Design review of a minibinder against the thioesterase YigI

The binder covered a patch of β-strands and adjoining loops on YigI, a bacterial medium/long-chain acyl-CoA thioesterase. This surface combines nonpolar side chains on the strands with a positively charged loop. All structures and binding effects described here were computed, and none were measured.

Target sequence: MTPRDLGAAREKLIALFNSAPIIQSFGMKLSYDEAGRALVRLPFNPNFDHAFHQIHGGVMATMLDTAGWFTAAPHFDNWIATVEFQTRLLEPVEKVDLVAAGRIVRLGKRIAVCEMEVRTAAEKLIALGAGTFTATSVPAKW

Starting binder, a helical protein of 73 residues: SSAELSRMLKELMDDIKDNFAEFTDEQKKKGFSPAVIQFLRNEAAMLGKDDPALLKEFNDFLDKAQEIVKALN

Co-folded model of the target and the binder:
Amino acid sequence: MTPRDLGAAREKLIALFNSAPIIQSFGMKLSYDEAGRALVRLPFNPNFDHAFHQIHGGVMATMLDTAGWFTAAPHFDNWIATVEFQTRLLEPVEKVDLVAAGRIVRLGKRIAVCEMEVRTAAEKLIALGAGTFTATSVPAKW
Amino acid sequence: SSAELSRMLKELMDDIKDNFAEFTDEQKKKGFSPAVIQFLRNEAAMLGKDDPALLKEFNDFLDKAQEIVKALN
């Protein structure tokens, strides 16, 4: 069996992610670091603030799930789904760019477990996550 | 096919047993949450419909894992 070409899969996932209408509306950008962790960057946008002008906690949750999912996805021949993820919001933030990162904790044939974090551009840790992802029956296009 | 479904169930069970063995207590509490365990039971029921012995083996494991996690809380 030929090893999976993770570089090619990640290139396809970046193209898919960055072209999606919902991602363009958020302004999020996907890249991968040298360790293969998905990096999800979100420039500051005041439209994502809650009524007291801090960045909405749901934005951090979205970034955590996305970072975990895209960290795991290259390793599977099938589309994956989030089973569950936990979000822990550590600090309120305002008027800053954010970066989420995922890392694989366990990688099986059908289940991946990831840990995720959100930091400001100054690298202050503001949110943590842990998620379980499962392969589905739908073939991947990456 | 029934053989393919049984293979998938075996792969799922092996992943889950390996994760449980390697997890710290904190990772067990998070990674074997009620939602994850229910997902696993539902998935096992679908994949194991024609393999009652393997399905029983996995459900017995999940029962034991659930008791251990309950004791951690």
């Amino acid at each position: 069996m030929t090893p999976r070409d993770l570089g090619a899969a990640r290139e396809k996932l970046i193209a898919l992610f960055n072209s999606a209408p919902i991602i363009q509306s958020f302004g999020m950008k996907l890249s991968y670091d040298e360790a293969g962790r998905a990096l999800v960057r979100l420039p500051f946008n005041p439209n994502f603030d809650h009524a007291f002008h801090q960045i909405h906690g749901g934005v951090m949750a979205t970034m955590l799930d996305t970072a975990g999912w895209f960290t795991a996805a290259p390793h599977f021949d099938n589309w994956i789904a989030t089973v569950e993820f936990q979000t822990r919001l550590l600090e309120p933030v305002e008027k800053v760019d954010l970066v989420a990162a995922g890392r694989i904790v366990r990688l099986g044939k059908r289940i991946a477990v990831c840990e995720m974090e959100v930091r400001t551009a100054a690298e202050k840790l503001i949110a943590l996550g842990a998620g379980t992802f499962t392969a589905t029956s739908v073939p991947a296009k990456w | 096919s029934s053989a393919e479904l049984s293979r998938m169930l075996k792969e799922l069970m092996d992943d889950i047993k390996d994760n449980f063995a390697e997890f710290t207590d904190e990772q067990k509490k998070k990674g074997f949450s009620p939602a994850v365990i229910q997902f696993l039971r539902n998935e096992a029921a679908m994949l194991g419909k024609d393999d009652p012995a393997l399905l029983k083996e996995f459900n017995d494991f999940l029962d034991k894992a659930q008791e251990i996690v309950k004791a951690l809380n």

Each step was made on the current lead, the best design up to that point, and compared with it. Positions numbered above 73 belong to the target, and all others to the binder.

1. A35D had a strongly unfavorable predicted effect on binding. In helix 3, A35 had grazed the target's E84, whereas aspartate made no lasting contact. N19 and F23 also lost contact with R106, and K30 lost its hydrogen bond to Q86, although I16 and V36 gained contacts. Repulsion between neighboring carboxylates may have unsettled the interface.

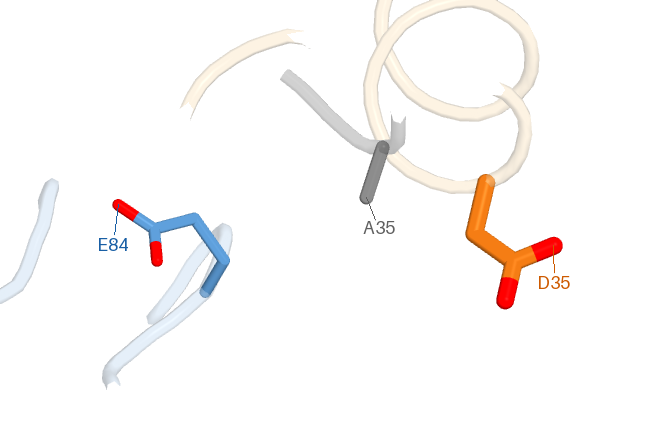
A35D beside the target's E84, with the old side chain gray, the new one orange and target residues blue. Each close-up shows one of several predicted models, with close polar atoms joined by dashes; the discussion ignores those that don't recur across predictions.

2. Against the target, the F39M form was predicted to perform far worse than the current lead. F39, in helix 3, had rested against V83 and T134, and the variant could not be placed reliably. Flexible methionine probably could not replace the broad, rigid ring.

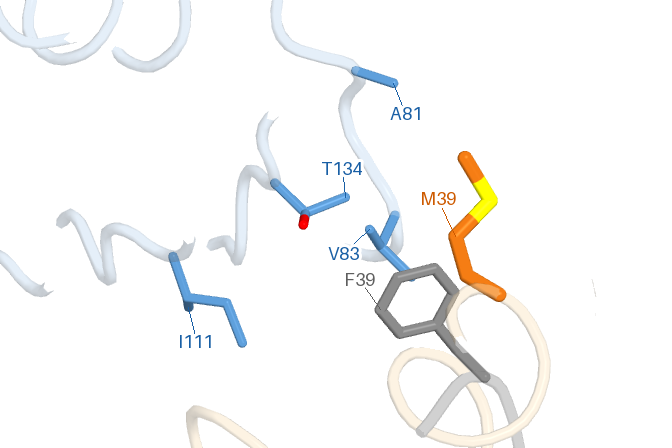
F39M with the target's A81, V83, I111 and T134.

3. With M8E, E11Q and E22Y in helix 1, predicted affinity held steady. E8 replaced methionine's contact with the target's R110 with a salt bridge, and E43 formed one there too. Q11 still lay against K109 and R110, and Y22 against R106. The added charge pairs brought no net gain, so the starting design remained the lead.

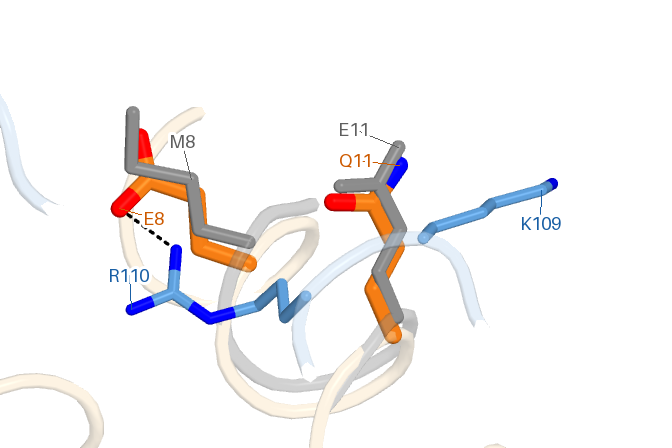
E11Q and M8E near the target's K109 and R110.

4. The computed effect of E11S, L12W and F23Y was strongly unfavorable, and no dependable binding arrangement emerged. E11 had touched the target's K109 and R110, L12 had touched I111, and the loop residue F23 had lain against R106 and V113. A shortened side chain, a bulky indole or an added hydroxyl could each have been responsible.

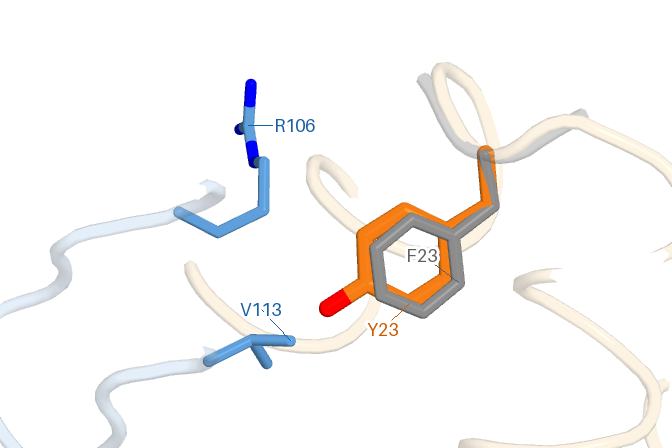
F23Y laid onto the earlier design's pose, with the target's R106 and V113.

5. The form carrying N19Q, K30R and V36N was modelled to bind better and became the current lead. The binder shifted on the target. In helix 1, N19 had hydrogen-bonded to R106, but Q19 bonded to the backbone of K109, R110 and I111, as D15 had at the start. In helix 2, R30 traded lysine's contacts with Q86 for contacts with V113 and A130, a salt bridge to E115 and a backbone hydrogen bond to T132. In helix 3, N36 left valine's place by E84, touched V83 and T132, and hydrogen-bonded to T134. Meanwhile E11 left the target's loop and L12 moved from I111 to R110. The new polar network plausibly helped, but no edit could be credited alone.

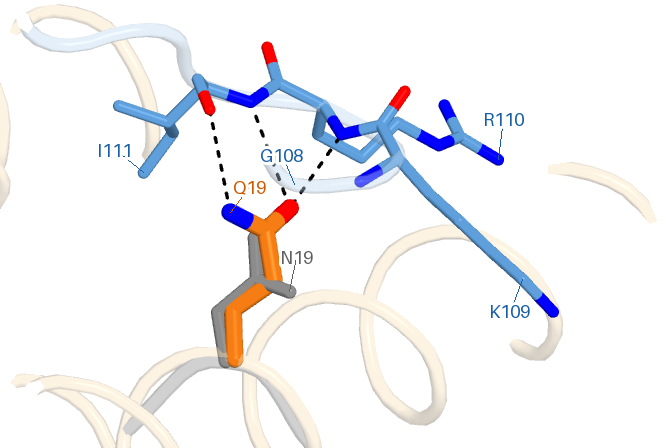
N19Q, with the old binder laid onto the new pose, beside the target's G108, K109, R110 and I111.

6. Adding Q19K, F23M and F39D made predicted affinity fall sharply, leaving no trustworthy model of the complex. Q19 had bonded to the loop backbone, F23 had covered R106 and I111, and F39 had covered A81, V83 and T134. Lysine cannot accept hydrogen bonds, methionine lacks a ring, and aspartate suits a nonpolar patch poorly, so any of them may have contributed.

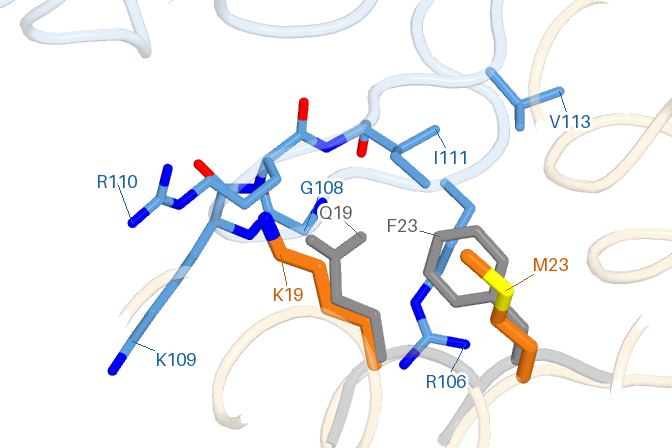
Q19K and F23M laid onto the earlier design's pose, with the target's R106, G108 to I111 and V113.

7. L12Q, E43M and L47F together were computed to be highly unfavorable, and the binder's position became uncertain. L12 had leaned on the target's R110, while in helix 3, E43 had hydrogen-bonded to S137 and L47 had brushed it. Losing the leucine contact or the hydrogen bond may have mattered, but the edits were not separated.

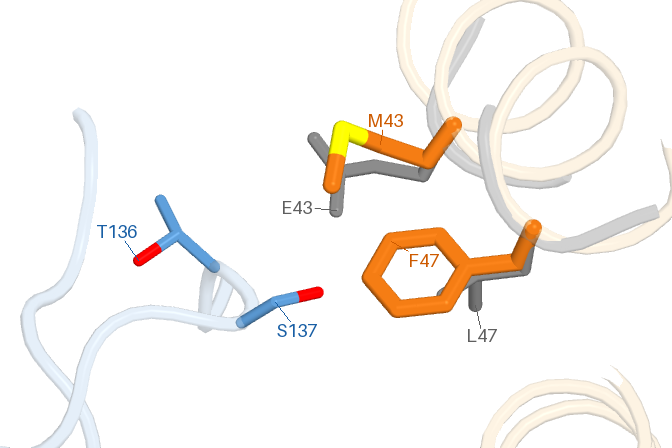
E43M and L47F laid onto the earlier design's pose, with the target's T136 and S137.

8. The F23L form was expected to bind far worse than the current lead, and it yielded no convincing complex. Leucine preserved the nonpolar character, so the ring's size and flat shape probably mattered for covering both R106 and I111.

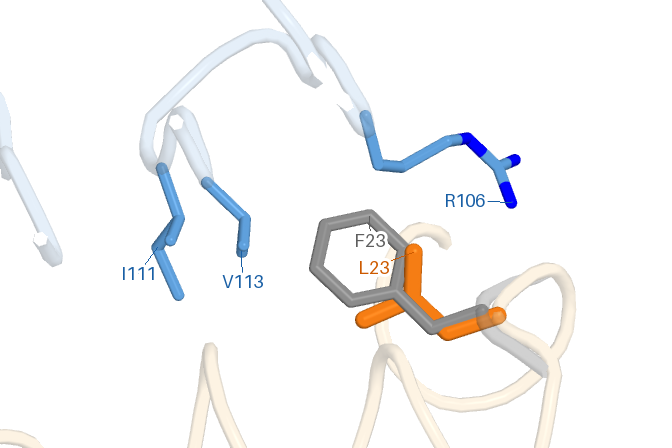
F23L laid onto the earlier design's pose, with the target's R106, I111 and V113.

9. With E22P, modelled affinity dropped steeply and the binding geometry could not be established. E22 had held the target's R106 through a salt bridge and a backbone hydrogen bond. Proline removed the charge and may also have distorted the end of helix 1.

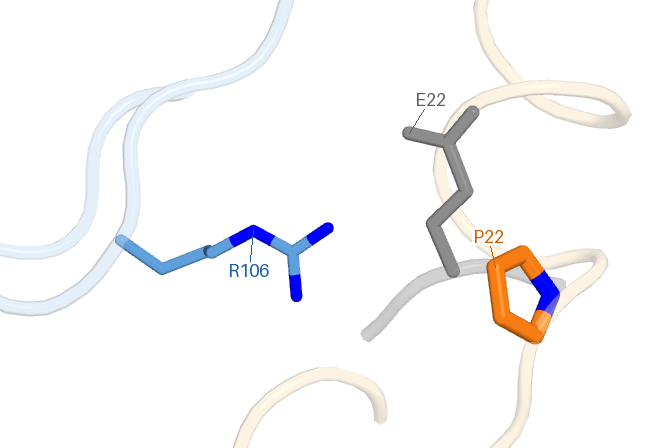
E22P laid onto the earlier design's pose, with the target's R106.

10. The predicted effect of E43D was markedly unfavorable, with no reliable placement of the binder. E43 had hydrogen-bonded to the target's S137. Aspartate is shorter and less suited to a helix, but that contact hardly explained so large a loss.

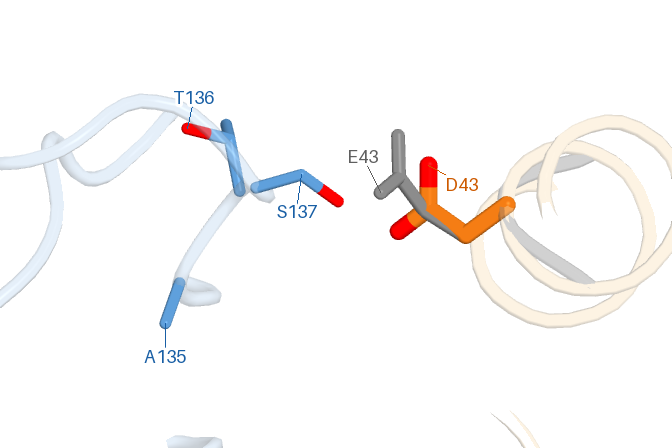
E43D laid onto the earlier design's pose, with the target's A135, T136 and S137.

11. The form with L12E, E22Q and F32D performed far worse than the current lead in the predictions and found no well-defined position. L12 had touched R110, E22 had paired with R106, and the loop residue F32 had rested on I111. The edits put acids at nonpolar positions and neutralized a salt bridge partner, leaving the cause unresolved.

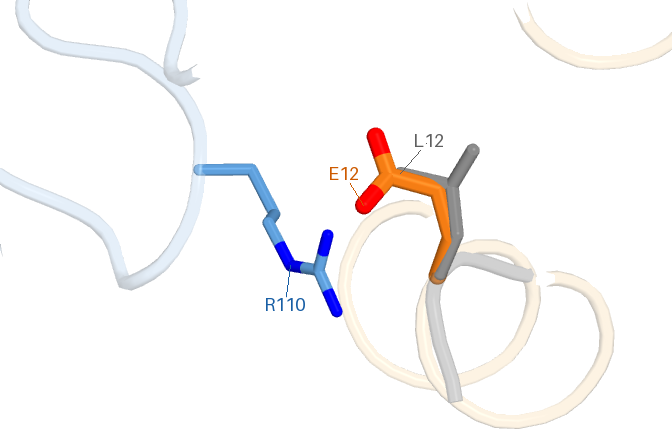
L12E laid onto the earlier design's pose, with the target's R110.

12. K64E left predicted affinity essentially unchanged and was not kept. Neither side chain at this helix 4 position maintained contact with the target, which probably explained why reversing the charge mattered so little.

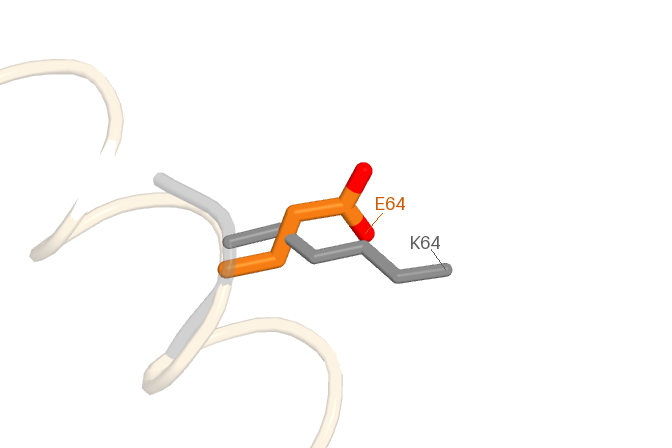
K64E, with no target residue close enough to be drawn.

13. Q19D had a strongly favorable computed effect on binding, and this variant became the current lead. D19 kept the hydrogen bonds to the backbone of K109, R110 and I111, but now nestled against G108 and K109 rather than G108, R110 and I111. D18 gained a salt bridge to K109, and F23 reached G108. A short, charged carboxylate probably suited the loop's backbone NH groups and basic surroundings better than a longer, neutral amide.

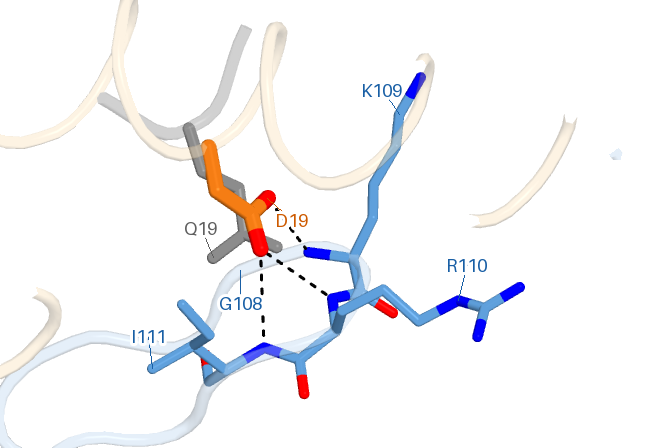
Q19D with the target's G108, K109, R110 and I111.

14. The E43Q form was predicted to perform on a par with the current lead and was not carried forward. By now E43 only skimmed T136 and S137, while Q43 hydrogen-bonded to the backbone of A135. R30 gained contacts with A130 and G131 but lost its salt bridge to E115. The charge at position 43 appeared dispensable in this design.

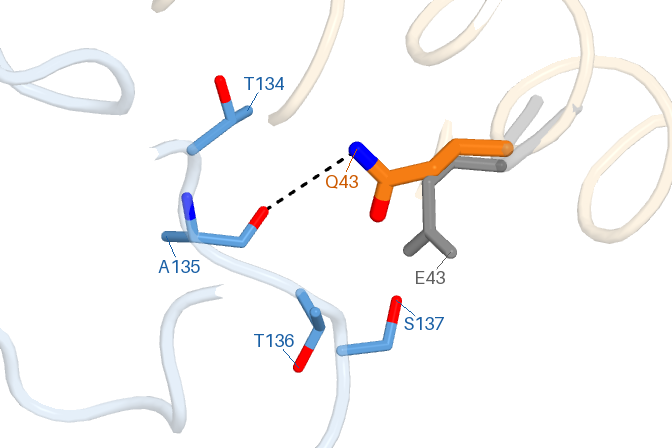
E43Q with the target's T134, A135, T136 and S137.

15. With F32Y, N36F and L47S, expected affinity fell a long way. Y32 lost phenylalanine's contact with I111, and S47 lost leucine's faint touch on S137. F36 lay against V83, I111 and T134 but could not form asparagine's hydrogen bond. I16 lost contact with I111, D19 lost its bond to that residue's backbone, and F39 left A81. Extra bulk may have crowded the area around I111, though no edit was tested alone.

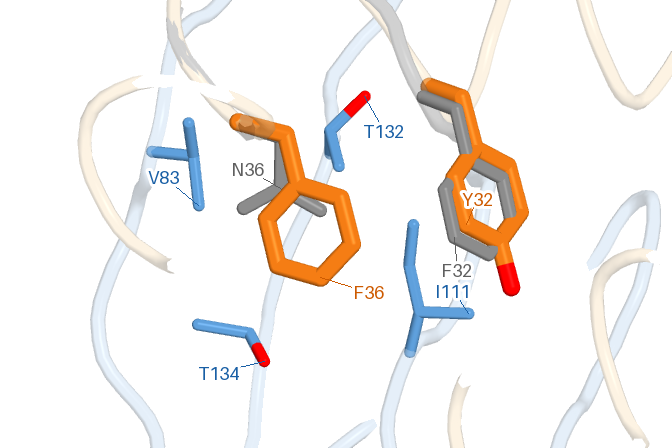
N36F and F32Y with the target's V83, I111, T132 and T134.

16. E22Y was unfavorable for predicted binding. Y22 kept the backbone hydrogen bond to R106 but lost the salt bridge, and R30 gave up its pairing with E115 while gaining contact with A130. Step 14 had tolerated that change at R30, so the missing charge at position 22 was the likelier cause. The same edit had been part of the neutral step 3, when E22 had no salt bridge to lose.

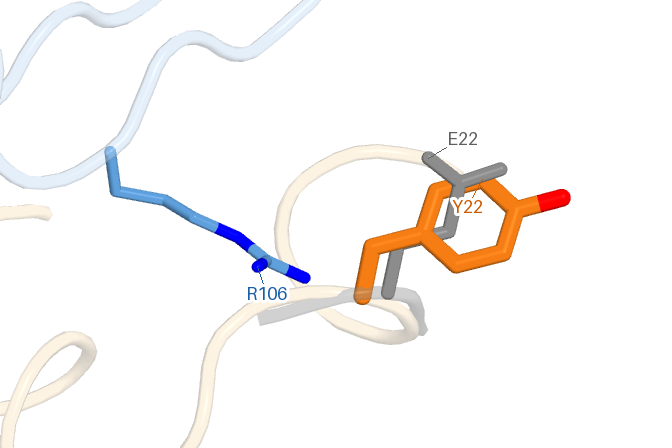
E22Y beside the target's R106.

The best design overall came from step 13 and carried N19D, K30R and V36N relative to the start. It was predicted to bind far better than the starting design, with a confidently modelled interface.

Final sequence: SSAELSRMLKELMDDIKDDFAEFTDEQKKRGFSPANIQFLRNEAAMLGKDDPALLKEFNDFLDKAQEIVKALN

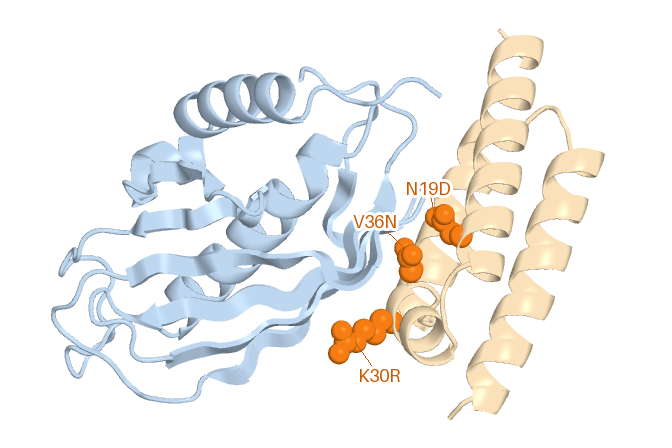
The final complex, with the target pale blue, the binder pale orange and side chains that differ from the start as orange spheres.

The predictions favored a short acidic side chain at binder position 19, accepting hydrogen bonds from the backbone of the target's K109 to I111. Around it, D15, D18 and E22 paired with the target's R110, K109 and R106, respectively. Phenylalanine was preferred at position 23, over R106 and I111, and at position 39, over A81, V83 and T134. L12, I16 and F32 added nonpolar contact around R110 and I111, while R30 and N36 supplied polar links to E115, T132 and T134, although none of these was tested individually.

The predictions argued against replacing the ring at 23 or 39 with an aliphatic side chain, putting proline or tyrosine at 22 in the final binding arrangement, and placing aspartate at 35 beside the target's E84. At position 43, they tolerated glutamine but disfavored aspartate.